# Candidate substitutions in a nanobody against a DUF1631 domain-containing protein

## The starting interface

The target was a DUF1631 domain-containing protein, possibly one domain of a longer chain; DUF marks a domain of unknown function. Structures and outcomes alike were computed, not measured, and no experiment has checked them. Both chains were numbered sequentially from their first residue.

Target sequence: MITEEEWQKLKVGDVVWLASQEVVEPMRLIISKITEHRFYCGKSCFDKKNYIFFMSLSDAIQAVNFRLKIQIEKIQAQIKSNLNMKE

The binder was a nanobody, which meets its target mainly through three loops, CDR1 to CDR3.

Starting design: QVQLVESGGGLVQAGGSLRLSCAASGLIFSIFPTGWFRQAPGKEREFVAAIEGGGGTEYADSVKGRFTISRDNSKNTQYLQMNSLKPEDTAVYYCAADVGGRRLRSGLDDYWGQGTQVTVSS

A model of the two together, with the target as the first chain:
């Protein structure tokens, strides 16, 4: 994920990649405004601490795909658990 | 299969130091918010330290200036350096990770270790 040093160097017009739980693919964000605790992309506002961001698409893909693989494993485990249910 | 394994706990006199380690398998620490919680006997589990979604560190007020969280990404391991230990720091310390992009300190984390005991004697 983005480092504290990288956060301190962000400027309006820089690109970051959103990889938080609400996305199923990395979302490209162009920074339009920066404050102490938040940054903006158009109408959207992001608290720096509440989201996972990356400076590179490849790292963002790794994070999103890891989370998707875990979700697949959980779903598969639930399917198996259901087959073992008894009346 | 995700596994978080804590180590480095033990018995230490007040004013002493310990370094806790948490090694991960099946989860890449550098990608996600990670950190430490602790639970003393008869008390609720409380937040200690984290590396949050913005990459910055965060500490509970009771440990600021005494504890330092860090990660070694090449070893997929996080550390808690605990200095100036007090009897009040006695607890089981838990390694935690959040893969959902939530703040670690919320206590809603997806993965937890089994914990390591830290005991600080007077």
């Amino acid at each position: 994920m983005i480092t504290e040093e990288e956060w301190q160097k962000l400027k309006v017009g820089d690109v970051v990649w959103l990889a938080s739980q609400e996305v199923v693919e990395p979302m490209r964000l162009i920074i339009s405004k920066i404050t102490e605790h938040r940054f903006y992309c158009g109408k959207s506002c992001f608290d720096k601490k509440n989201y996972i961001f990356f400076m590179s698409l490849s790292d963002a893909i790794q994070a999103v795909n890891f989370r998707l693989k875990i979700q697949i494993e959980k779903i598969q485990a639930q399917i198996k658990s259901n087959l073992n249910m008894k009346e | 299969q995700v596994q978080l394994v804590e180590s480095g706990g033990g018995l230490v006199q007040a004013g002493g130091s310990l370094r806790l380690s948490c090694a991960a398998s099946g989860l890449i620490f550098s990608i996600f918010p990670t950190g430490w919680f602790r639970q003393a006997p008869g008390k609720e589990r409380e937040f200690v330290a984290a590396i949050e979604g913005g990459g910055g560190t965060e500490y509970a007020d009771s440990v600021k200036g005494r504890f330092t969280i860090s990660r070694d990404n090449s070893k997929n391991t996080q550390y808690l350096q605990m200095n100036s230990l007090k009897p009040e720091d006695t607890a089981v310390y838990y390694c935690a990770a959040d893969v959902g992009g939530r703040r670690l300190r919320s206590g809603l984390d997806d993965y937890w270790g089994q914990g390591t005991q830290v005991t600080v004697s007077s």

In the modelled complex, CDR1 lay on a greasy stretch of the target: L27 and F32 packed on F66, I31 on F54, Q62 and A63, and P33 on I52. The backbone of S30 hydrogen-bonded with that of target M1. In CDR2, I51 touched M1 and the backbone of G54 paired with that of K48. In CDR3, G100 made a backbone hydrogen bond with target Q21, R103 lay along K49 and N50 despite sharing the lysine's positive charge, and Y111 packed on I70. Each candidate below was compared with the reference, the best design so far.

## The CDR2 glycines and the CDR3 loop

The first candidate combined G53S and Y111E. G53, in CDR2, lightly touched a run of target residues from M1 and I2 to K48, K49 and the strand beyond. Y111, in CDR3, packed on I70.

Looking at G53S with Y111E, the predicted binding verdict was strongly unfavorable, and the reference stayed as it was. The model found no reliable placement for the variant. A likely contributor was the charge of E111, poorly suited to the greasy I70, but the pair was not separated.

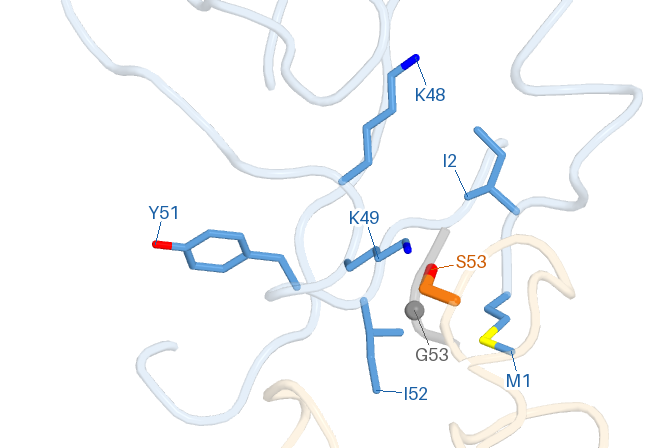
Close-up of G53S, with the old side chain gray, the new one orange and target residues M1, I2, K48, K49, Y51 and I52 blue. Dashes in these pictures mark polar contacts in a single prediction; some don't hold up in repeat predictions, and the text doesn't count them.

The next candidate carried G100Y alone. G100 had no side chain to offer, and met the target only through its backbone hydrogen bond with Q21.

Predicted engagement of the target by the G100Y variant intensified, and Y100 was carried into the reference. The bond to Q21 remained, and the new ring packed on target R67. The added contact surface probably helped. Elsewhere, I31 now reached D59, G53 paired with target F53 through the backbone, and the backbone of G56 hydrogen-bonded to E4.

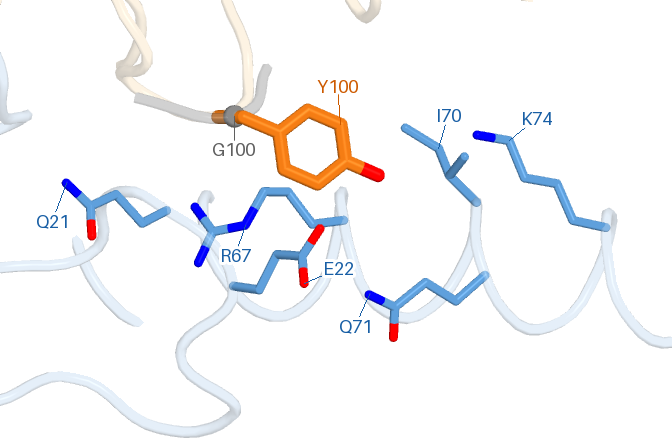
Close-up of G100Y near target residues Q21, E22, R67, I70, Q71 and K74.

## The edges of CDR2 and CDR1

E52Y came next. E52, in CDR2, only grazed target M1 and K49.

Computed scoring of E52Y against the target placed it level with the reference, which was kept. Y52 packed on K49, and G54 gained backbone contacts with I2 and K48. Against that, G54 lost its earlier backbone pairing with K48, G53 lost its bond with F53, and I31 let go of D59. These gains and losses may have offset one another.

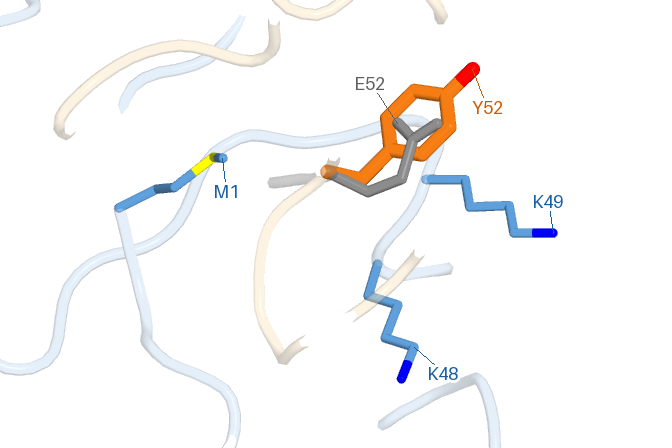
Close-up of E52Y beside target residues M1, K48 and K49.

S30H was then tried in CDR1, where S30 held target M1 by a hydrogen bond between backbones.

For this binder, S30H was predicted to be binding-neutral, and it was not carried forward. The bond with M1 persisted, plausibly because it does not depend on the side chain.

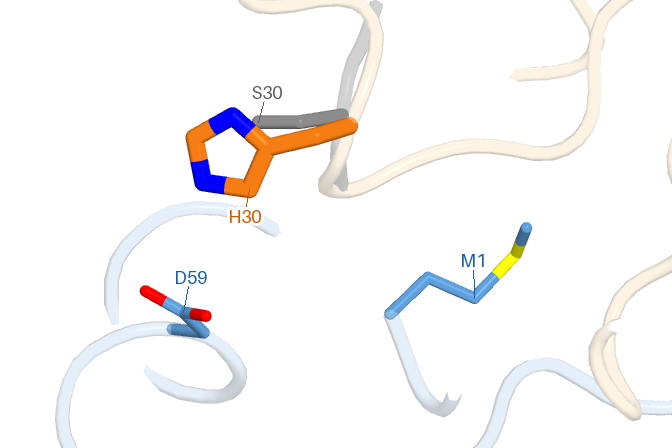
Close-up of S30H near target residues M1 and D59.

The following candidate, E58R, reversed a charge in CDR2. E58 packed on target K49 and formed a salt bridge with it.

The predicted affinity flag for E58R read down, and the reference stood. R58 kept no steady hold on the target, and the G53 bond with F53 also disappeared, though R102 gained a hydrogen bond to Q21. Placing a positive charge near the positive K49 probably explains the lost contact.

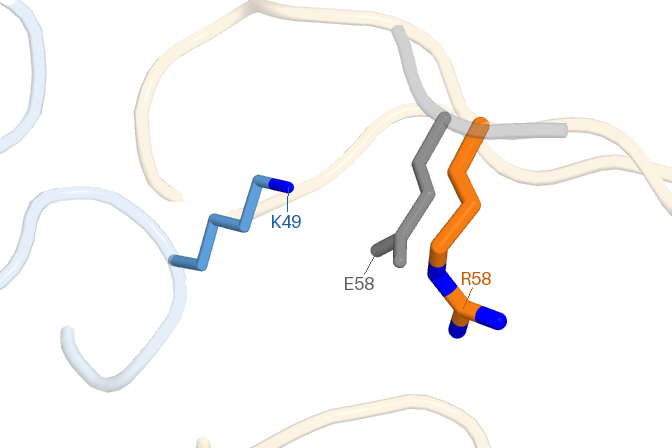
Close-up of E58R beside target residue K49.

## The CDR2 turn and the helix-facing side chains

I51L and G54E were introduced together. I51 brushed target M1, while G54 was bonded to K48 backbone to backbone.

Looking at I51L with G54E, the predicted binding verdict was unfavorable by a wide margin, so neither was kept. No dependable complex was modelled. Swapping glycine for a much larger side chain may have disturbed this close contact, although the opposite charges of E54 and K48 might have seemed promising.

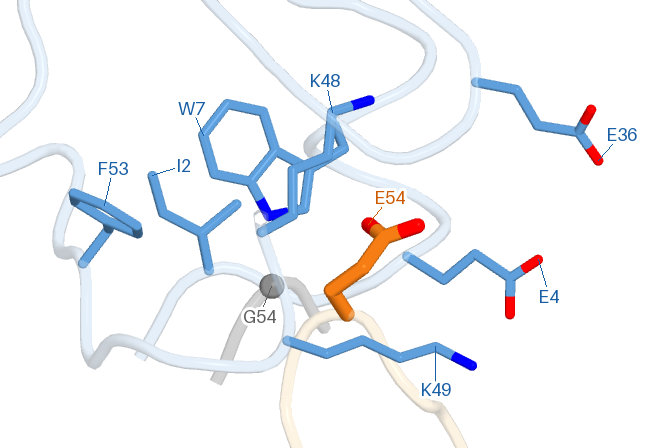
Close-up of G54E near target residues I2, E4, W7, E36, K48, K49 and F53.

Another pair, L27Y and G54P, touched CDR1 and the same CDR2 turn. L27 packed on target F66, and G54 still held the backbone of K48.

Predicted engagement of the target by the L27Y and G54P variant waned, and the reference was unchanged. P54 did pack on I2, W7 and K48, and V99 reached I70. Yet Y27 lost steady contact, and the bonds from G53 to F53 and from G56 to E4 vanished, as did the packing of I31 on D59. The new proline contacts apparently did not repay those losses.

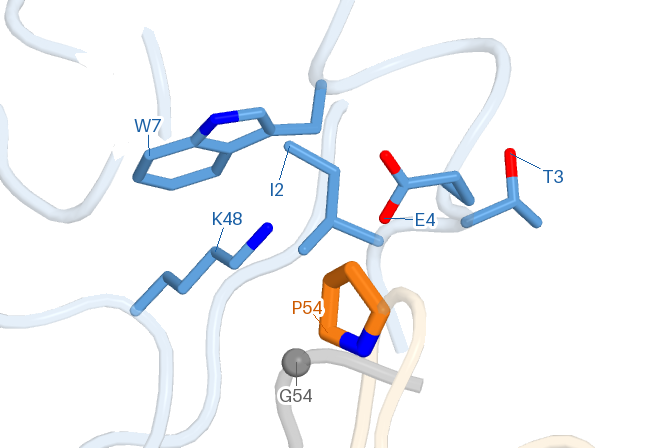
Close-up of G54P near target residues I2, T3, E4, W7 and K48, with the old binder laid onto the new pose.

V99Y was tested alone. V99, in CDR3, packed on target F66 and R67, and its backbone hydrogen-bonded to R67.

Computed scoring of V99Y against the target placed it far below the reference, which was retained. The variant could not be positioned with confidence. Tyrosine is larger than valine and brings a polar hydroxyl, either of which may have suited this spot poorly.

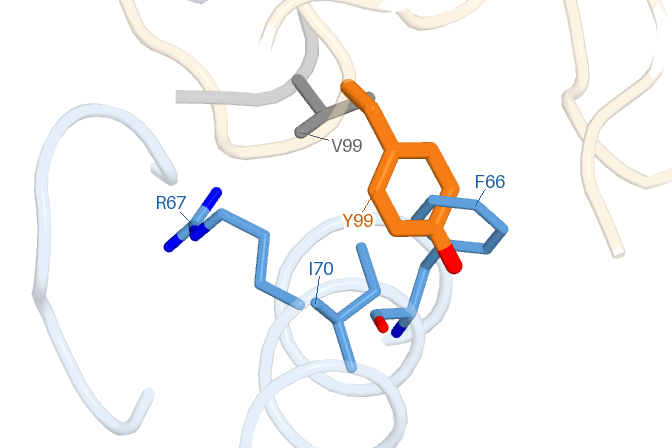
Close-up of V99Y near target residues F66, R67 and I70, with the variant laid onto the earlier design's pose.

## Positions 58, 100 and 102

E58F and Y100F came as a pair. E58 held K49 by packing and a salt bridge; Y100 packed on R67 and shared a backbone hydrogen bond with Q21.

For this binder, E58F with Y100F was predicted to hinder binding, and neither was adopted. F58 had no lasting target contact. F100 packed on R67 and I70 but lost the bond with Q21, and R102 lost its salt bridge with target E22. Phenylalanine cannot replace the charge of E58, a likely part of the cost.

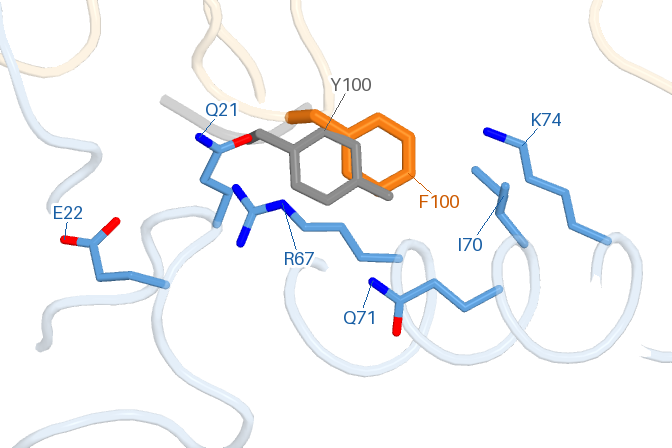
Close-up of Y100F near target residues Q21, E22, R67, I70, Q71 and K74.

I28M was joined with R102Y. I28, in CDR1, barely met target Q62, whereas R102, in CDR3, formed a salt bridge with E22.

The predicted affinity flag for I28M with R102Y read flat, and the reference stayed in place. M28 met Q62 as lightly as before. Y102 gave up the salt bridge but packed on Q21, an exchange that may have balanced out.

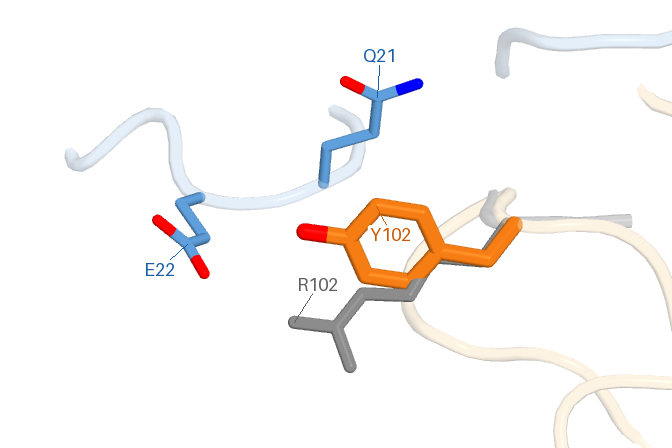
Close-up of R102Y beside target residues Q21 and E22.

Next, G56S was combined with Y100G, which restored the original glycine. The backbone of G56 hydrogen-bonded to target E4, and Y100 still held Q21 and R67.

Looking at G56S with Y100G, the predicted binding verdict was unfavorable, and Y100 remained in the reference. G100 kept the Q21 bond but lost the packing on R67. S56 only grazed E4 and K49, and contacts from I31, G53 and R102 were lost, while G55 gained a backbone bond with I2. Since G100Y alone had been predicted to help, losing the ring probably accounts for some of the decline.

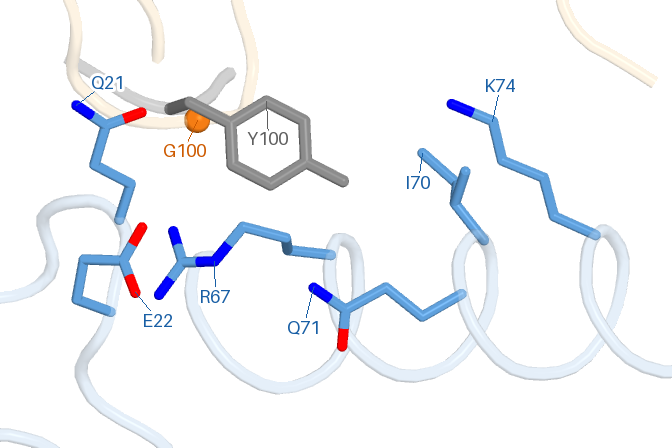
Close-up of Y100G near target residues Q21, E22, R67, I70, Q71 and K74.

## The glycines at 53 and 101

G53F and Y100A formed the next candidate. G53 paired with the backbone of target F53, and Y100 made its usual contacts with Q21 and R67.

Predicted engagement of the target by the G53F and Y100A variant waned sharply, leaving the reference intact. No trustworthy pose emerged. Bulk at 53 and the loss of the ring at 100 are both plausible causes, and the pair cannot apportion them.

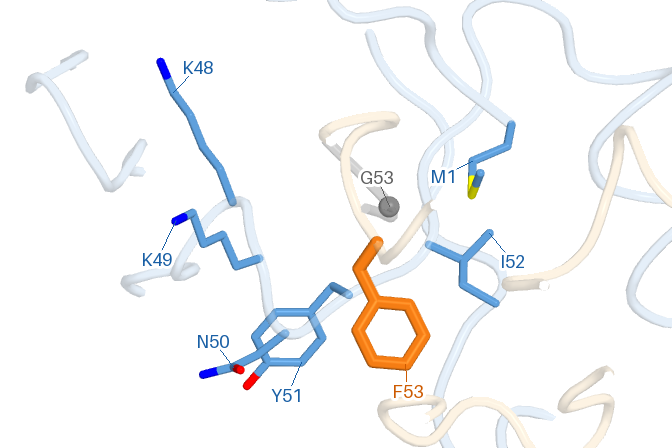
Close-up of G53F near target residues M1, K48, K49, N50, Y51 and I52.

F32Y was paired with G101L. F32, in CDR1, packed on target A63 and F66. G101, in CDR3, lightly touched S20, Q21, N50, Y51 and I52.

Computed scoring of F32Y with G101L against the target placed it far below the reference, so both were dropped. The complex could not be modelled reliably. L101 added bulk where glycine had sat among several target residues, which may have contributed.

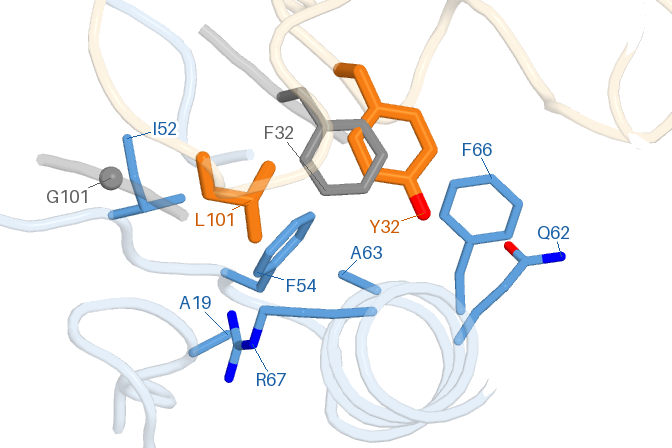
Close-up of G101L and F32Y near target residues A19, I52, F54, Q62, A63, F66 and R67.

G53N and G101P then revisited both glycines, whose contacts in the reference were unchanged.

For this binder, G53N with G101P was predicted to hinder binding severely, and the reference was kept. Again the model settled on no convincing placement. Both substitutions enlarged a glycine near the target, a possible shared difficulty.

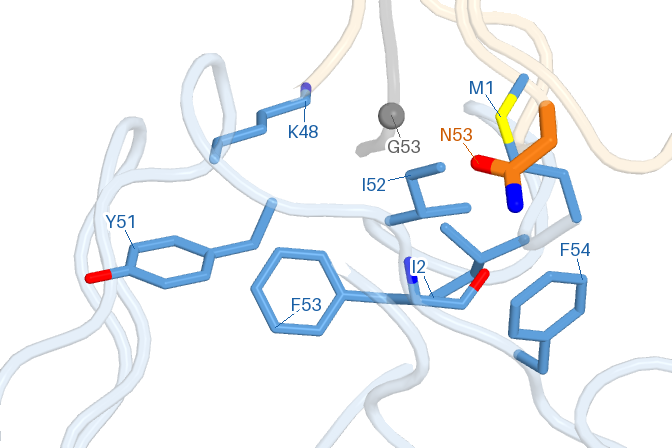
Close-up of G53N near target residues M1, I2, K48, Y51, I52, F53 and F54, with the variant laid onto the earlier design's pose.

## Across the three loops

E52Y returned, now joined by V99F. E52 grazed M1 and K49; V99 packed on F66 and R67 and held R67 through its backbone.

The predicted affinity flag for E52Y with V99F read up, and Y52 and F99 both entered the reference. Y52 packed on K49. F99 packed on F66 and I70 and kept its backbone bond to R67, while Y100 gained a hydrogen bond to Q71. E52Y alone had been neutral, so V99F, or the combination, probably mattered more. Phenylalanine's greasy ring suits F66 and I70.

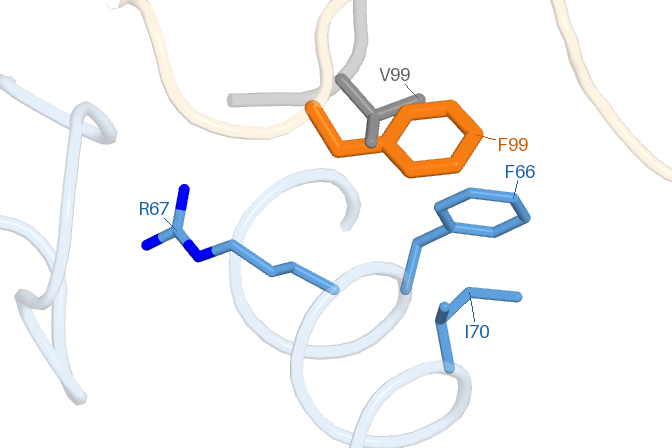
Close-up of V99F near target residues F66, R67 and I70.

S30I and Y52D followed. S30 held the backbone of M1, and Y52 packed on K49.

Looking at S30I with Y52D, the predicted binding verdict was heavily unfavorable, and Y52 was retained. No confident arrangement was found. The contacts do not explain the size of the drop, since D52 carries a charge opposite to that of K49.

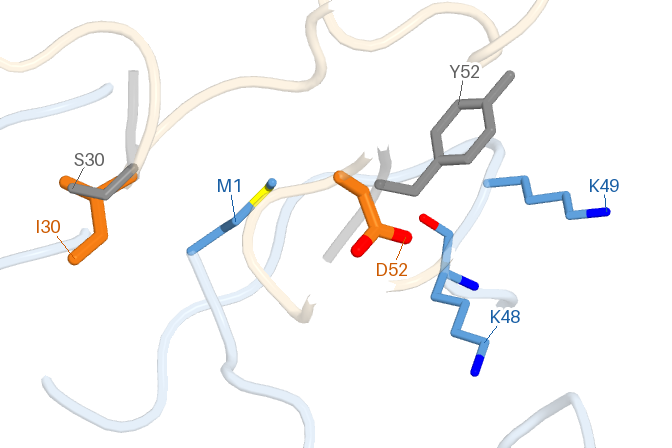
Close-up of Y52D and S30I near target residues M1, K48 and K49, with the variant laid onto the earlier design's pose.

G54T was combined with R102L. The backbone of G54 now bonded with I2 and to K48, and R102 formed a salt bridge with E22.

Predicted engagement of the target by the G54T and R102L variant waned drastically, and neither was kept. The model gave no firm pose. Leucine cannot form the salt bridge that arginine made, one possible cause alongside the change at 54.

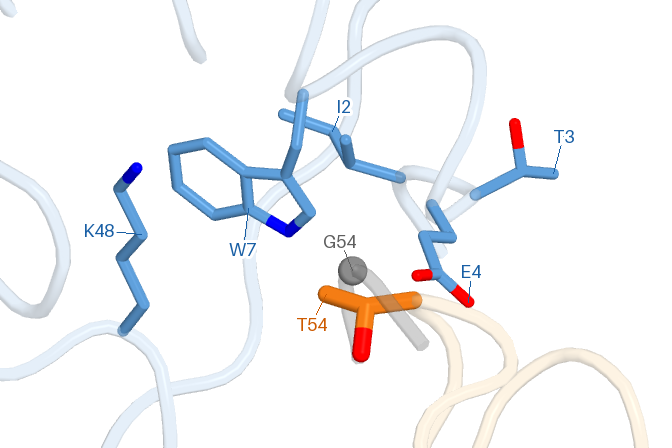
Close-up of G54T near target residues I2, T3, E4, W7 and K48.

The last candidate joined I31L and G56D. I31 packed on target F54 and A63, and G56 only skimmed K48.

Computed scoring of I31L with G56D against the target placed it far above the reference, and both were adopted. L31 packed on F54, D59, Q62 and A63. D56 packed on K48 and formed a salt bridge with it, although G54 lost its backbone bond to K48. The new pairing of opposite charges probably helped, but the two substitutions were not tested apart.

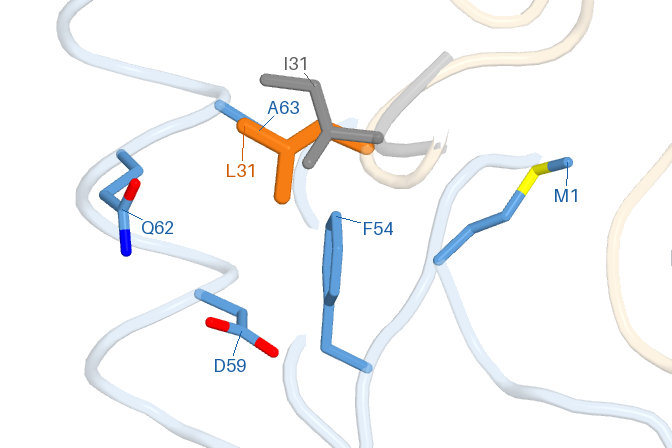
Close-up of I31L near target residues M1, F54, D59, Q62 and A63.

## What this target wants from a binder

That last candidate was the best overall, predicted to bind far better than the starting design. It carried I31L, E52Y, G56D, V99F and G100Y.

Final design: QVQLVESGGGLVQAGGSLRLSCAASGLIFSLFPTGWFRQAPGKEREFVAAIYGGGDTEYADSVKGRFTISRDNSKNTQYLQMNSLKPEDTAVYYCAADFYGRRLRSGLDDYWGQGTQVTVSS

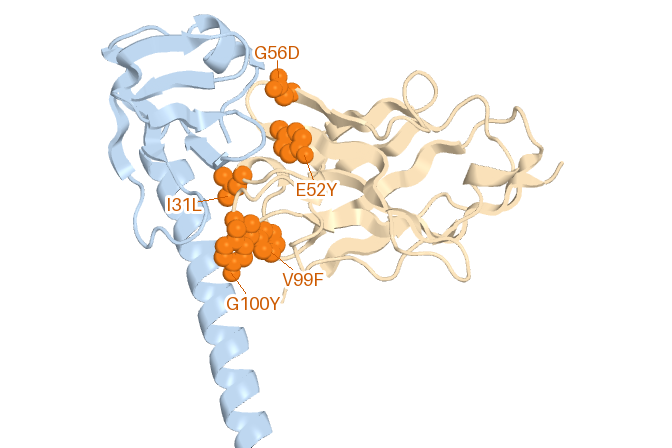
The whole final complex, with the target pale blue, the binder pale orange and the side chains that differ from the start as orange spheres.

The predictions favored greasy side chains against the target's F54, A63 and F66. L27, L31, F32 and F99 filled that role in the final model. Position 99 accepted phenylalanine but not tyrosine; tyrosine also accompanied losses at 27 and 32, though only in pairs. At 100, tyrosine was the best choice tried, reaching Q21, R67 and Q71.

Around the lysines, the predictions favored negative or aromatic partners. D56 engaged K48, Y52 packed on K49, and replacing E58 with arginine was unfavorable. Charge was not a complete guide, because D52 appeared in a failed pair.

Glycines at 53, 54 and 101 seemed best left alone. Every replacement tried there came with a predicted loss, always beside a second substitution, so the evidence is consistent but not isolated. Position 30 tolerated histidine, where the backbone supplied the contact with M1. Position 102 tolerated tyrosine alongside I28M, so its salt bridge with E22 did not appear essential.